The binder covered a patch of Streptomyces coelicolor 3-dehydroquinate dehydratase formed by one face of a helix, the edge of a neighboring strand and the surrounding loops. It was a 68-residue minibinder, with two helices joined by a loop.

Target sequence: PRSLANAPIMILNGPNLNLLGQRQPEIYGSDTLADVEALCVKAAAAHGGTVDFRQSNHEGELVDWIHEARLNHCGIVINPAAYSHTSVAILDALNTCDGLPVVEVHISNIHQREPFRHHSYVSQRADGVVAGCGVQGYVFGVERIAALAGAGSARA

Starting binder: SLEEQLEDVKVNIANAEASLEYNRKYYDARGNTPDGKGKFPIVAAAYEEQIAQFKKRRAELKRQIAAQ

Predicted starting complex, target first:
């Protein structure tokens, strides 16, 4: 199977994250998505690995990228944004990725926000959830994928 | 083995170079940064540093294999 040594971590970002750093900085902070990508590159490099970092506002595009990760990547870090709370399609796509480590990230602590944000479909498949740790949550996600992909995951 | 590690680092270089090129095309063509100022130099610097580290590792592995 693929490992961090020979396949990238797919890092997926859902709707509106292209505007990170400009909207609701009291909730999401001032870092941009480019800043997040740079942090992820550095985190993966510390473990000898690479990232494939993408963002889309389109649910279907995220689904297609999950299918790509199913075949070509060593794990997925996903911040599904609003689709966390609505997308069975993304959940079902992730469920096709048998054996692939998946870590879900939320910049804010969604459990302190509106009740409709307290439930995430993605969490039903994710091997871990990082919420409320700011952009550092992505670094934690990369490190968790590195441990799961590099150590031979016990997930089965 | 050292040979397996060398092949892995070659793959990592190729992946990192592909990501850098994808980002160059994507950000240049679309201007897709939230602040409107274009953040590709920050992203490029991160990938370029990673590529340099892998190339250094590749050279080290080649020397170790030659010394066997």
């Amino acid at each position: 199977p693929r490992s961090l040594a020979n396949a990238p971590i797919m890092i997926l970002n859902g709707p509106n994250l292209n505007l990170l750093g400009q909207r609701q900085p009291e909730i999401y902070g001032s870092d941009t998505l480019a800043d997040v990508e740079a942090l992820c590159v550095k985190a993966a490099a510390a473990h000898g690995g690479t990232v494939d970092f993408r963002q889309s506002n389109h649910e279907g595009e995220l689904v297609d990228w999950i299918h790509e990760a199913r075949l070509n990547h060593c794990g997925i870090v996903i911040n599904p944004a609003a689709y966390s709370h609505t997308s069975v399609a993304i959940l079902d796509a992730l469920n096709t990725c048998d054996g692939l480590p998946v870590v879900e990230v939320h910049i804010s602590n969604i459990h302190q926000r509106e009740p409709f944000r307290h439930h995430s479909y993605v969490s039903q498949r994710a091997d871990g959830v990082v919420a409320g740790c700011g952009v550092q949550g992505y670094v934690f996600g990369v490190e968790r994928i590195a441990a799961l992909a590099g150590a031979g995951s016990a997930r089965a | 083995s050292l040979e397996e590690q060398l092949e892995d680092v070659k793959v990592n270089i190729a992946n990192a170079e592909a990501s850098l090129e994808y980002n160059r095309k994507y950000y240049d063509a679309r201007g897709n940064t939230p602040d409107g100022k274009g953040k590709f130099p920050i992203v490029a610097a991160a990938y370029e540093e990673q590529i340099a580290q892998f190339k250094k590792r590749r050279a080290e592995l080649k020397r170790q294999i030659a010394a066997q």

The binder's first helix ran past target Ala5 and Thr50, while its second lay along target Ala34, Glu37, Ala38 and Val41. All complexes were modeled, and all outcomes were predicted from them rather than measured. Each variant was made by editing the best binder so far, called the template, and was compared with it.

## Variant 1

Asn15Tyr + Pro34Trp replaced a first-helix asparagine that touched target Thr50 and a loop proline with no regular partner. The pair was predicted to be harmless, and the template stayed. Tyr15 reached target Pro8 as well as Thr50, and Trp34 met target Asn18, Gln22 and Leu33. These added contacts brought no evident advantage.

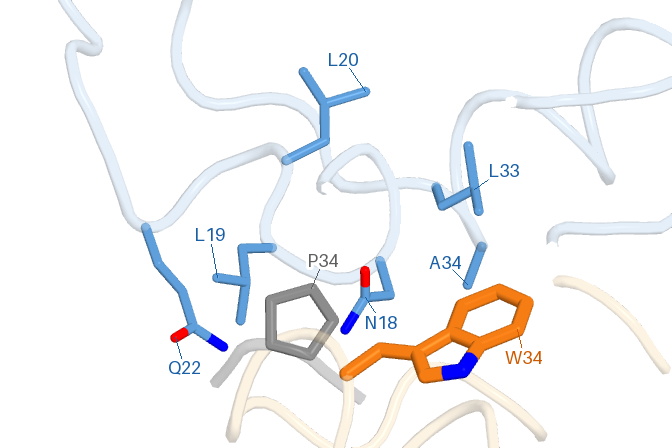
Pro34Trp near target Asn18, Gln22 and Leu33, with the old side chain gray, the new one orange and target residues blue. In every panel, a dashed line is a polar contact in that particular model; only those that persist from model to model count as bonds in the text.

## Variant 2

Asp35Gln + Ile42Lys changed a loop aspartate without lasting contacts and a second-helix isoleucine that grazed target Asp35 and Ala38. The variant was far superior by the score and became the template. Gln35 settled against target Asn18 and Leu19, and Lys42 formed a salt bridge with target Asp35. Either loop packing or charge pairing could have contributed.

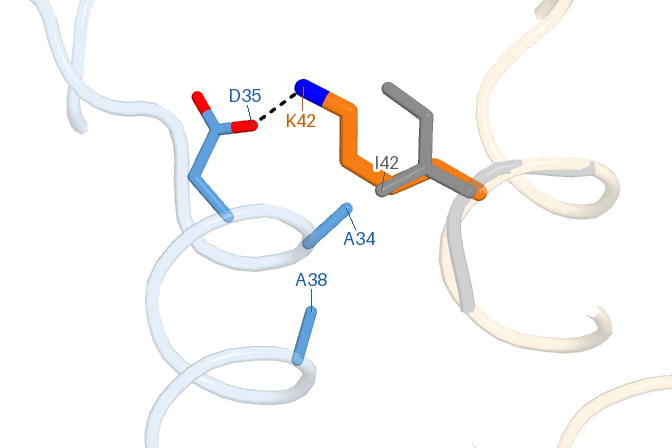
Ile42Lys beside target Ala34, Asp35 and Ala38.

## Variant 3

Before Tyr22Arg + Gln35Glu, the first-helix tyrosine rested on target Arg54 and the loop glutamine on target Asn18 and Leu19. The edits were expected to help and were carried forward. Arg22 still lay against target Arg54, bringing two positive charges together, while Glu35 kept only target Leu19. These contacts did not explain the gain.

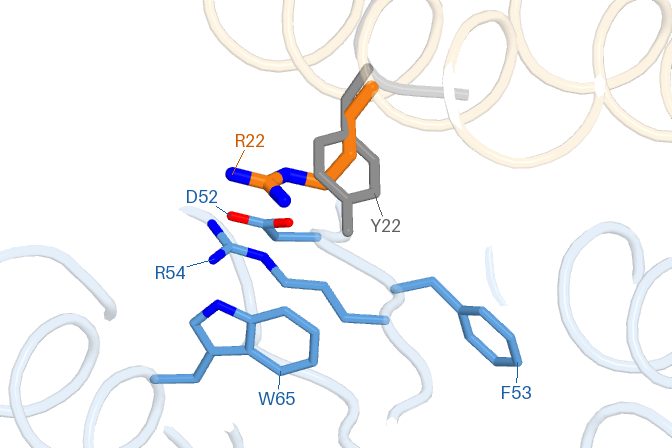
Tyr22Arg with target Asp52, Phe53, Arg54 and Trp65.

## Variant 4

Ala16Gly + Arg22Tyr altered the first helix, where the alanine brushed target Thr50 and the arginine met target Arg54. The pair was predicted to be very harmful and was dropped. Gly16 had no stable contact, and Tyr22 only skimmed target Phe53 and Trp65. Flexible glycine may have destabilized the helix, although its effect was not isolated.

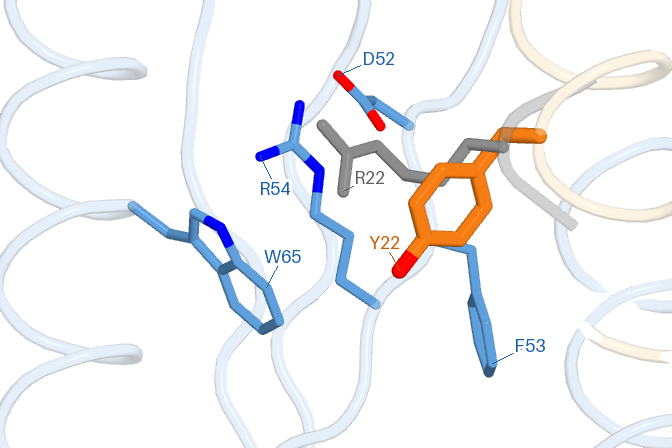
Arg22Tyr with target Phe53, Arg54 and Trp65.

## Variant 5

Asn23Arg + Tyr47Leu replaced two hydrogen-bond partners of target Glu37, one on each helix; the tyrosine also covered target Val41 and Val51. The variant was about level by the score and was not adopted. Leu47 retained only target Val41, but Arg23 made a salt bridge to target Glu37 and a hydrogen bond to the backbone of target Phe53. One edit may have offset the other.

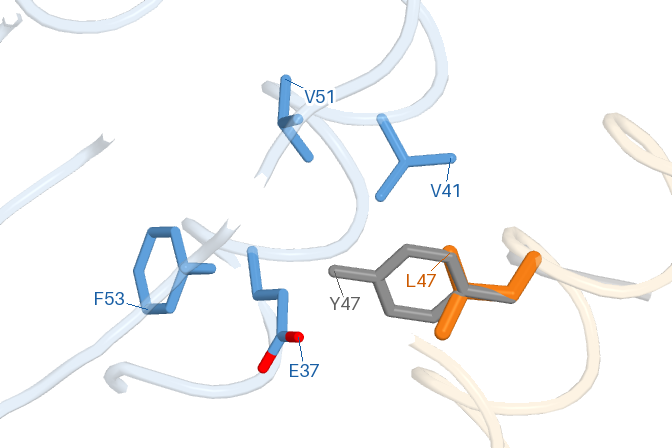
Tyr47Leu among target Glu37, Val41, Val51 and Phe53.

## Variant 6

Tyr27Ile + Val43Ile exchanged a first-helix tyrosine lightly touching target Leu33, Ala34 and Glu37, and a second-helix valine seated on the latter two. The edits were expected to hurt greatly and were discarded. Ile27 lost contact, Ile43 added target Ala38, and the binder shifted, with its Asn12 losing hydrogen bonds to target Ala5 and Gly48. Extra bulk at position 43 or loss of the ring may have unseated it.

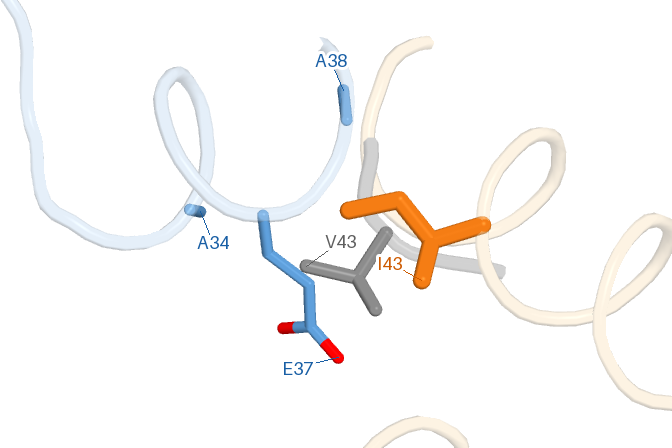
Val43Ile against target Ala34, Glu37 and Ala38.

## Variant 7

In Asn15His + Arg22Tyr + Gln50Val, the first two residues had touched target Pro8 and Arg54, respectively. The second-helix glutamine had lain across target Val41, Ala45 and Thr50, hydrogen-bonding to the backbone of target Gly49. Together the edits were predicted to be harmless, leaving the template unchanged. His15 and Tyr22 kept the same partners, and Val50 still covered target Val41 and Ala45. Preserved nonpolar packing perhaps made the hydrogen bond dispensable.

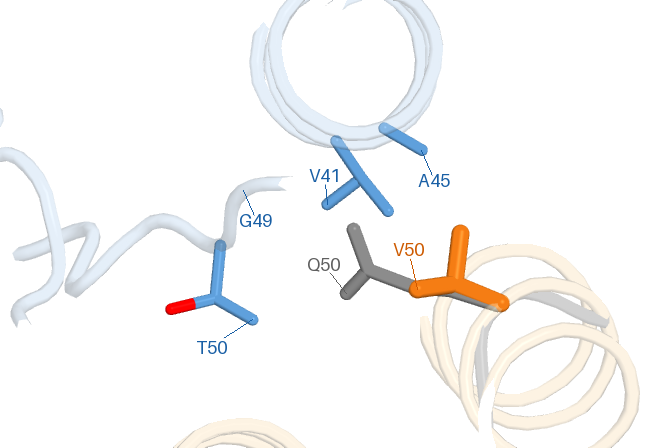
Gln50Val with target Val41, Ala45, Gly49 and Thr50.

## Variant 8

Asn15Ile + Ala46Leu changed the asparagine beside target Pro8 and a second-helix alanine facing target Ala38 and Val41. Far inferior by the score, the variant was set aside. Ile15 kept its partner and Leu46 added target Lys42, but binder Asp8 and Asn12 lost contacts with target Ala5, Gly48 and Thr50. Leucine may have been too large where binder and target helices approached closely.

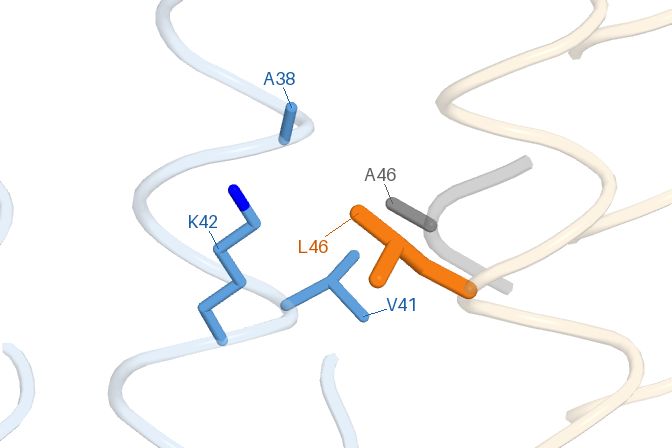
Ala46Leu facing target Ala38, Val41 and Lys42.

## Variant 9

Arg22Glu + Glu35His reversed the charge next to target Arg54 and replaced the loop acid resting on target Leu19. The combination was predicted to be severely harmful and was not kept. No reliable binding arrangement emerged, so contacts could not explain the loss, however attractive a glutamate near target Arg54 might have seemed.

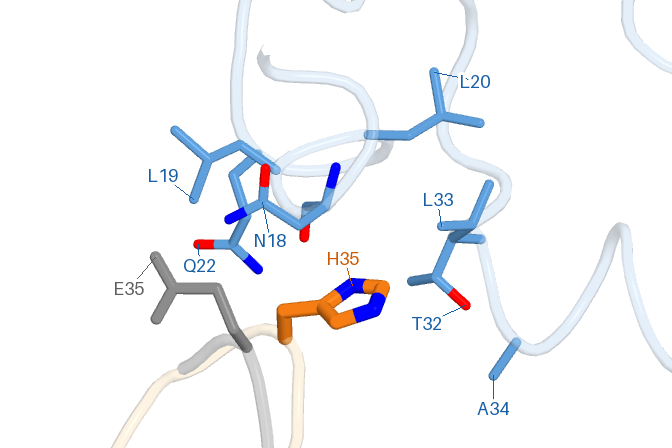
Glu35His near target Asn18, Leu19, Gln22 and Thr32.

## Variant 10

Asp8Tyr + Phe54Leu edited the end away from the binder's loop, where the aspartate touched target Ala5 and the phenylalanine covered target Gly48 and Thr50. The pair was expected to hurt, and the template stood. Tyr8 added target Asn6, but Leu54 made no consistent contact. Leucine probably could not replace a broad ring lying over a glycine.

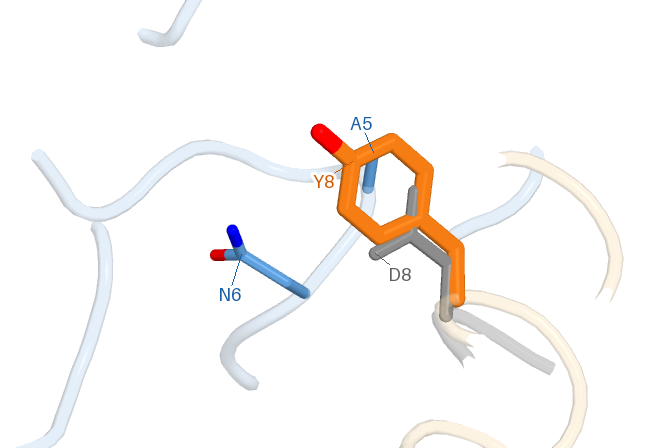
Asp8Tyr beside target Ala5 and Asn6.

## Variant 11

Ser19Tyr + Tyr47Val replaced a first-helix serine hydrogen-bonded to the backbone of target Val51 and the tyrosine spanning target Glu37, Val41 and Val51. The result was much inferior by the score and was dropped. Tyr19 bonded to target Glu37 and lay on target Asp52 and Phe53, while Val47 reached only target Val41. The new ring apparently could not make up for the lost backbone bond and packing.

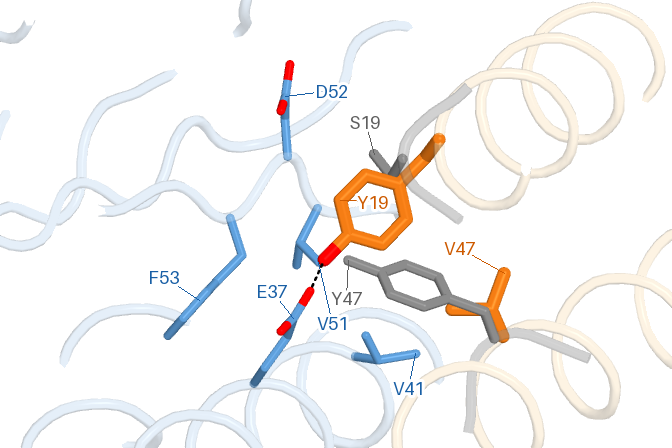
Ser19Tyr + Tyr47Val with target Glu37, Val41, Val51, Asp52 and Phe53.

## Variant 12

Arg22Tyr + Glu35Trp + Lys39Asn changed the partners of target Arg54 and Leu19, along with a second-helix lysine lying on target Thr32 and Ala34. The edits were expected to hurt badly and were rejected. Tyr22 stayed on target Arg54, Trp35 moved to target Gln22 and Thr32, and Asn39 hydrogen-bonded to that threonine while keeping target Ala34. Since variant 7 had tolerated Tyr22, the bulky loop residue or the shortened side chain at 39 seemed likelier causes.

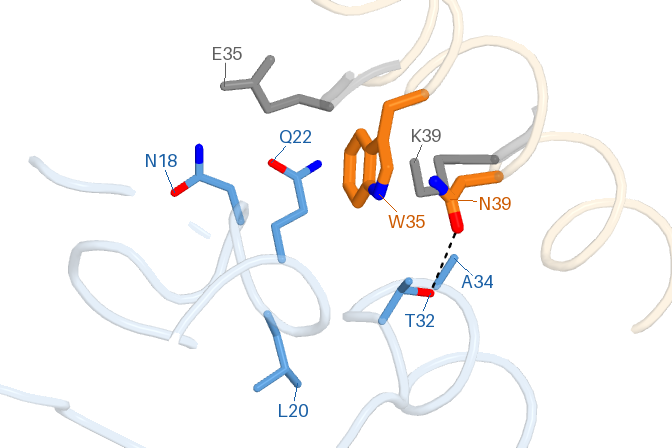
Glu35Trp + Lys39Asn near target Gln22, Thr32 and Ala34, with the old binder laid onto the new pose.

## Variant 13

Tyr27Phe + Gln50Ser trimmed the tyrosine at the fringe of target Leu33, Ala34 and Glu37, and the glutamine engaging target Val41, Ala45, Gly49 and Thr50. This was predicted to be strongly harmful, so neither edit was kept. Phe27 had no dependable contact, and Ser50 scarcely reached target Val41 and Ala45. Serine probably lacked the packing that valine had preserved, though the missing tyrosine hydroxyl could also have mattered.

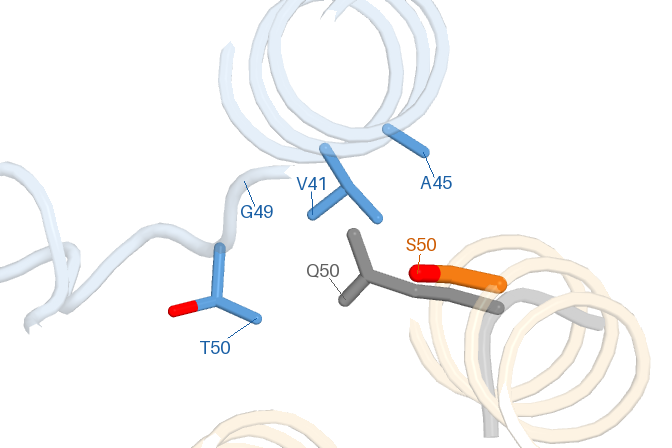
Gln50Ser with target Val41, Ala45, Gly49 and Thr50.

## Variant 14

Ala14Glu + Asn23Gln + Lys42Ile replaced a first-helix alanine without a steady partner, the asparagine bonded to target Glu37 and the lysine paired with target Asp35. Superior by the score, this variant became the template. Glu14 remained unengaged, Gln23 both hydrogen-bonded to and packed against target Glu37, and Ile42 only grazed the target helix. The longer amide may have fitted better, and the salt bridge seemed unnecessary in this combination.

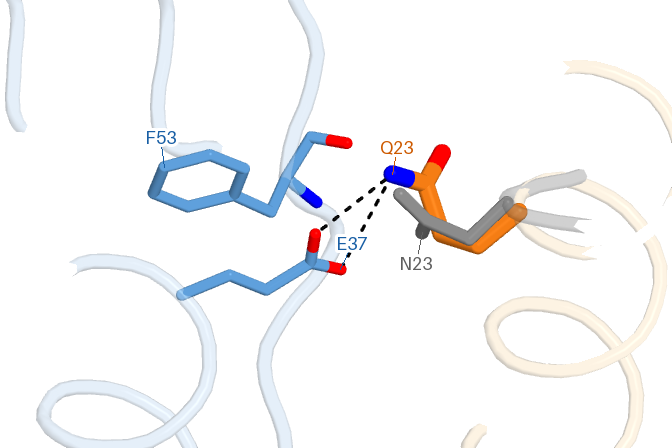
Asn23Gln beside target Glu37 and Phe53.

## Variant 15

Asn12Val + Ser19His + Tyr26Asp changed three hydrogen-bonding residues of the first helix. The asparagine had bonded to the target backbone at Ala5 and Gly48, the serine to that at Val51, and the tyrosine to target Gln55. The set was predicted to be harmful and was discarded. His19 kept its bond and added target Pro8 and Asp52, but Val12 only touched target Thr50 and Asp26 lost contact. The missing hydrogen bonds were a plausible cause.

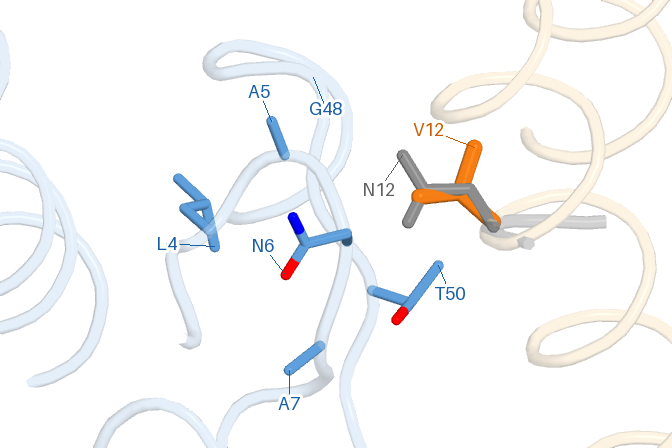
Asn12Val near target Ala5, Gly48 and Thr50.

## Variant 16

Arg22Asp + Lys39His + Tyr47Phe altered the arginine on target Arg54, the lysine on target Thr32 and Ala34, and the tyrosine bonded to target Glu37. The edits were expected to hurt substantially and were not retained. Asp22 sat near target Asp52, His39 kept the lysine's partners, and Phe47 held target Val41 and Val51 but lost target Glu37. Repulsion between the aspartates and loss of the hydroxyl may both have contributed.

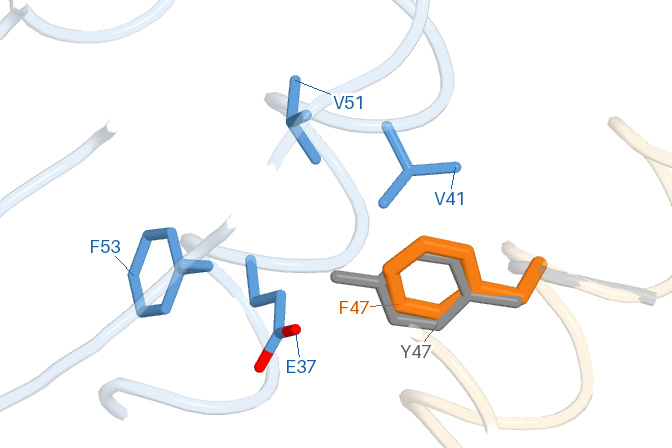
Tyr47Phe among target Glu37, Val41, Val51 and Phe53.

## What the predictions favored

Variant 14 was the best overall, and far superior to the start by the score. It carried Ala14Glu + Tyr22Arg + Asn23Gln + Asp35Glu, with position 42 restored to isoleucine.

Final binder: SLEEQLEDVKVNIENAEASLERQRKYYDARGNTPEGKGKFPIVAAAYEEQIAQFKKRRAELKRQIAAQ

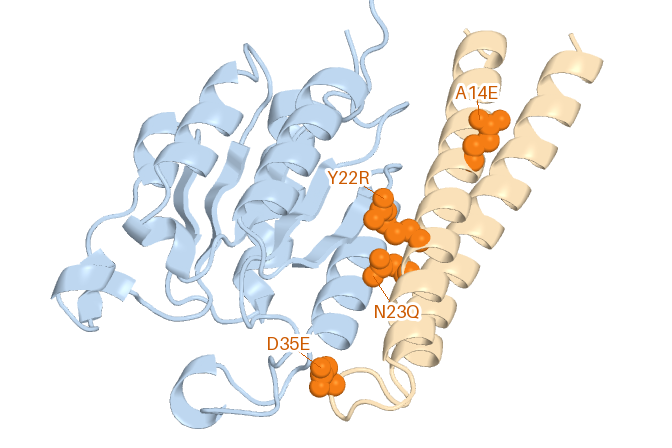
The final complex, with the target pale blue, the binder pale orange and side chains that differed from the start as orange spheres.

Because edits always came in groups, preferences at single positions remained inferences. Against the target helix, the predictions favored small nonpolar side chains at binder positions 43 and 46, and enough bulk at 50 to cover target Val41 and Ala45. Target Glu37 was best served by hydrogen-bond donors, binder Gln23 and Tyr47.

Along the target's loops and strand, the favored binder offered hydrogen bonds from Asn12, Ser19 and Tyr26 and an aromatic ring at 54. It also kept Tyr27 and Lys39, with glutamate or glutamine at 35 beside target Leu19. The predictions argued against combinations that enlarged binder residues 43 or 46, put glycine in the first helix, placed an acid at 22 or a ring at 35, or removed hydrogen bonds and packing without adequate replacement.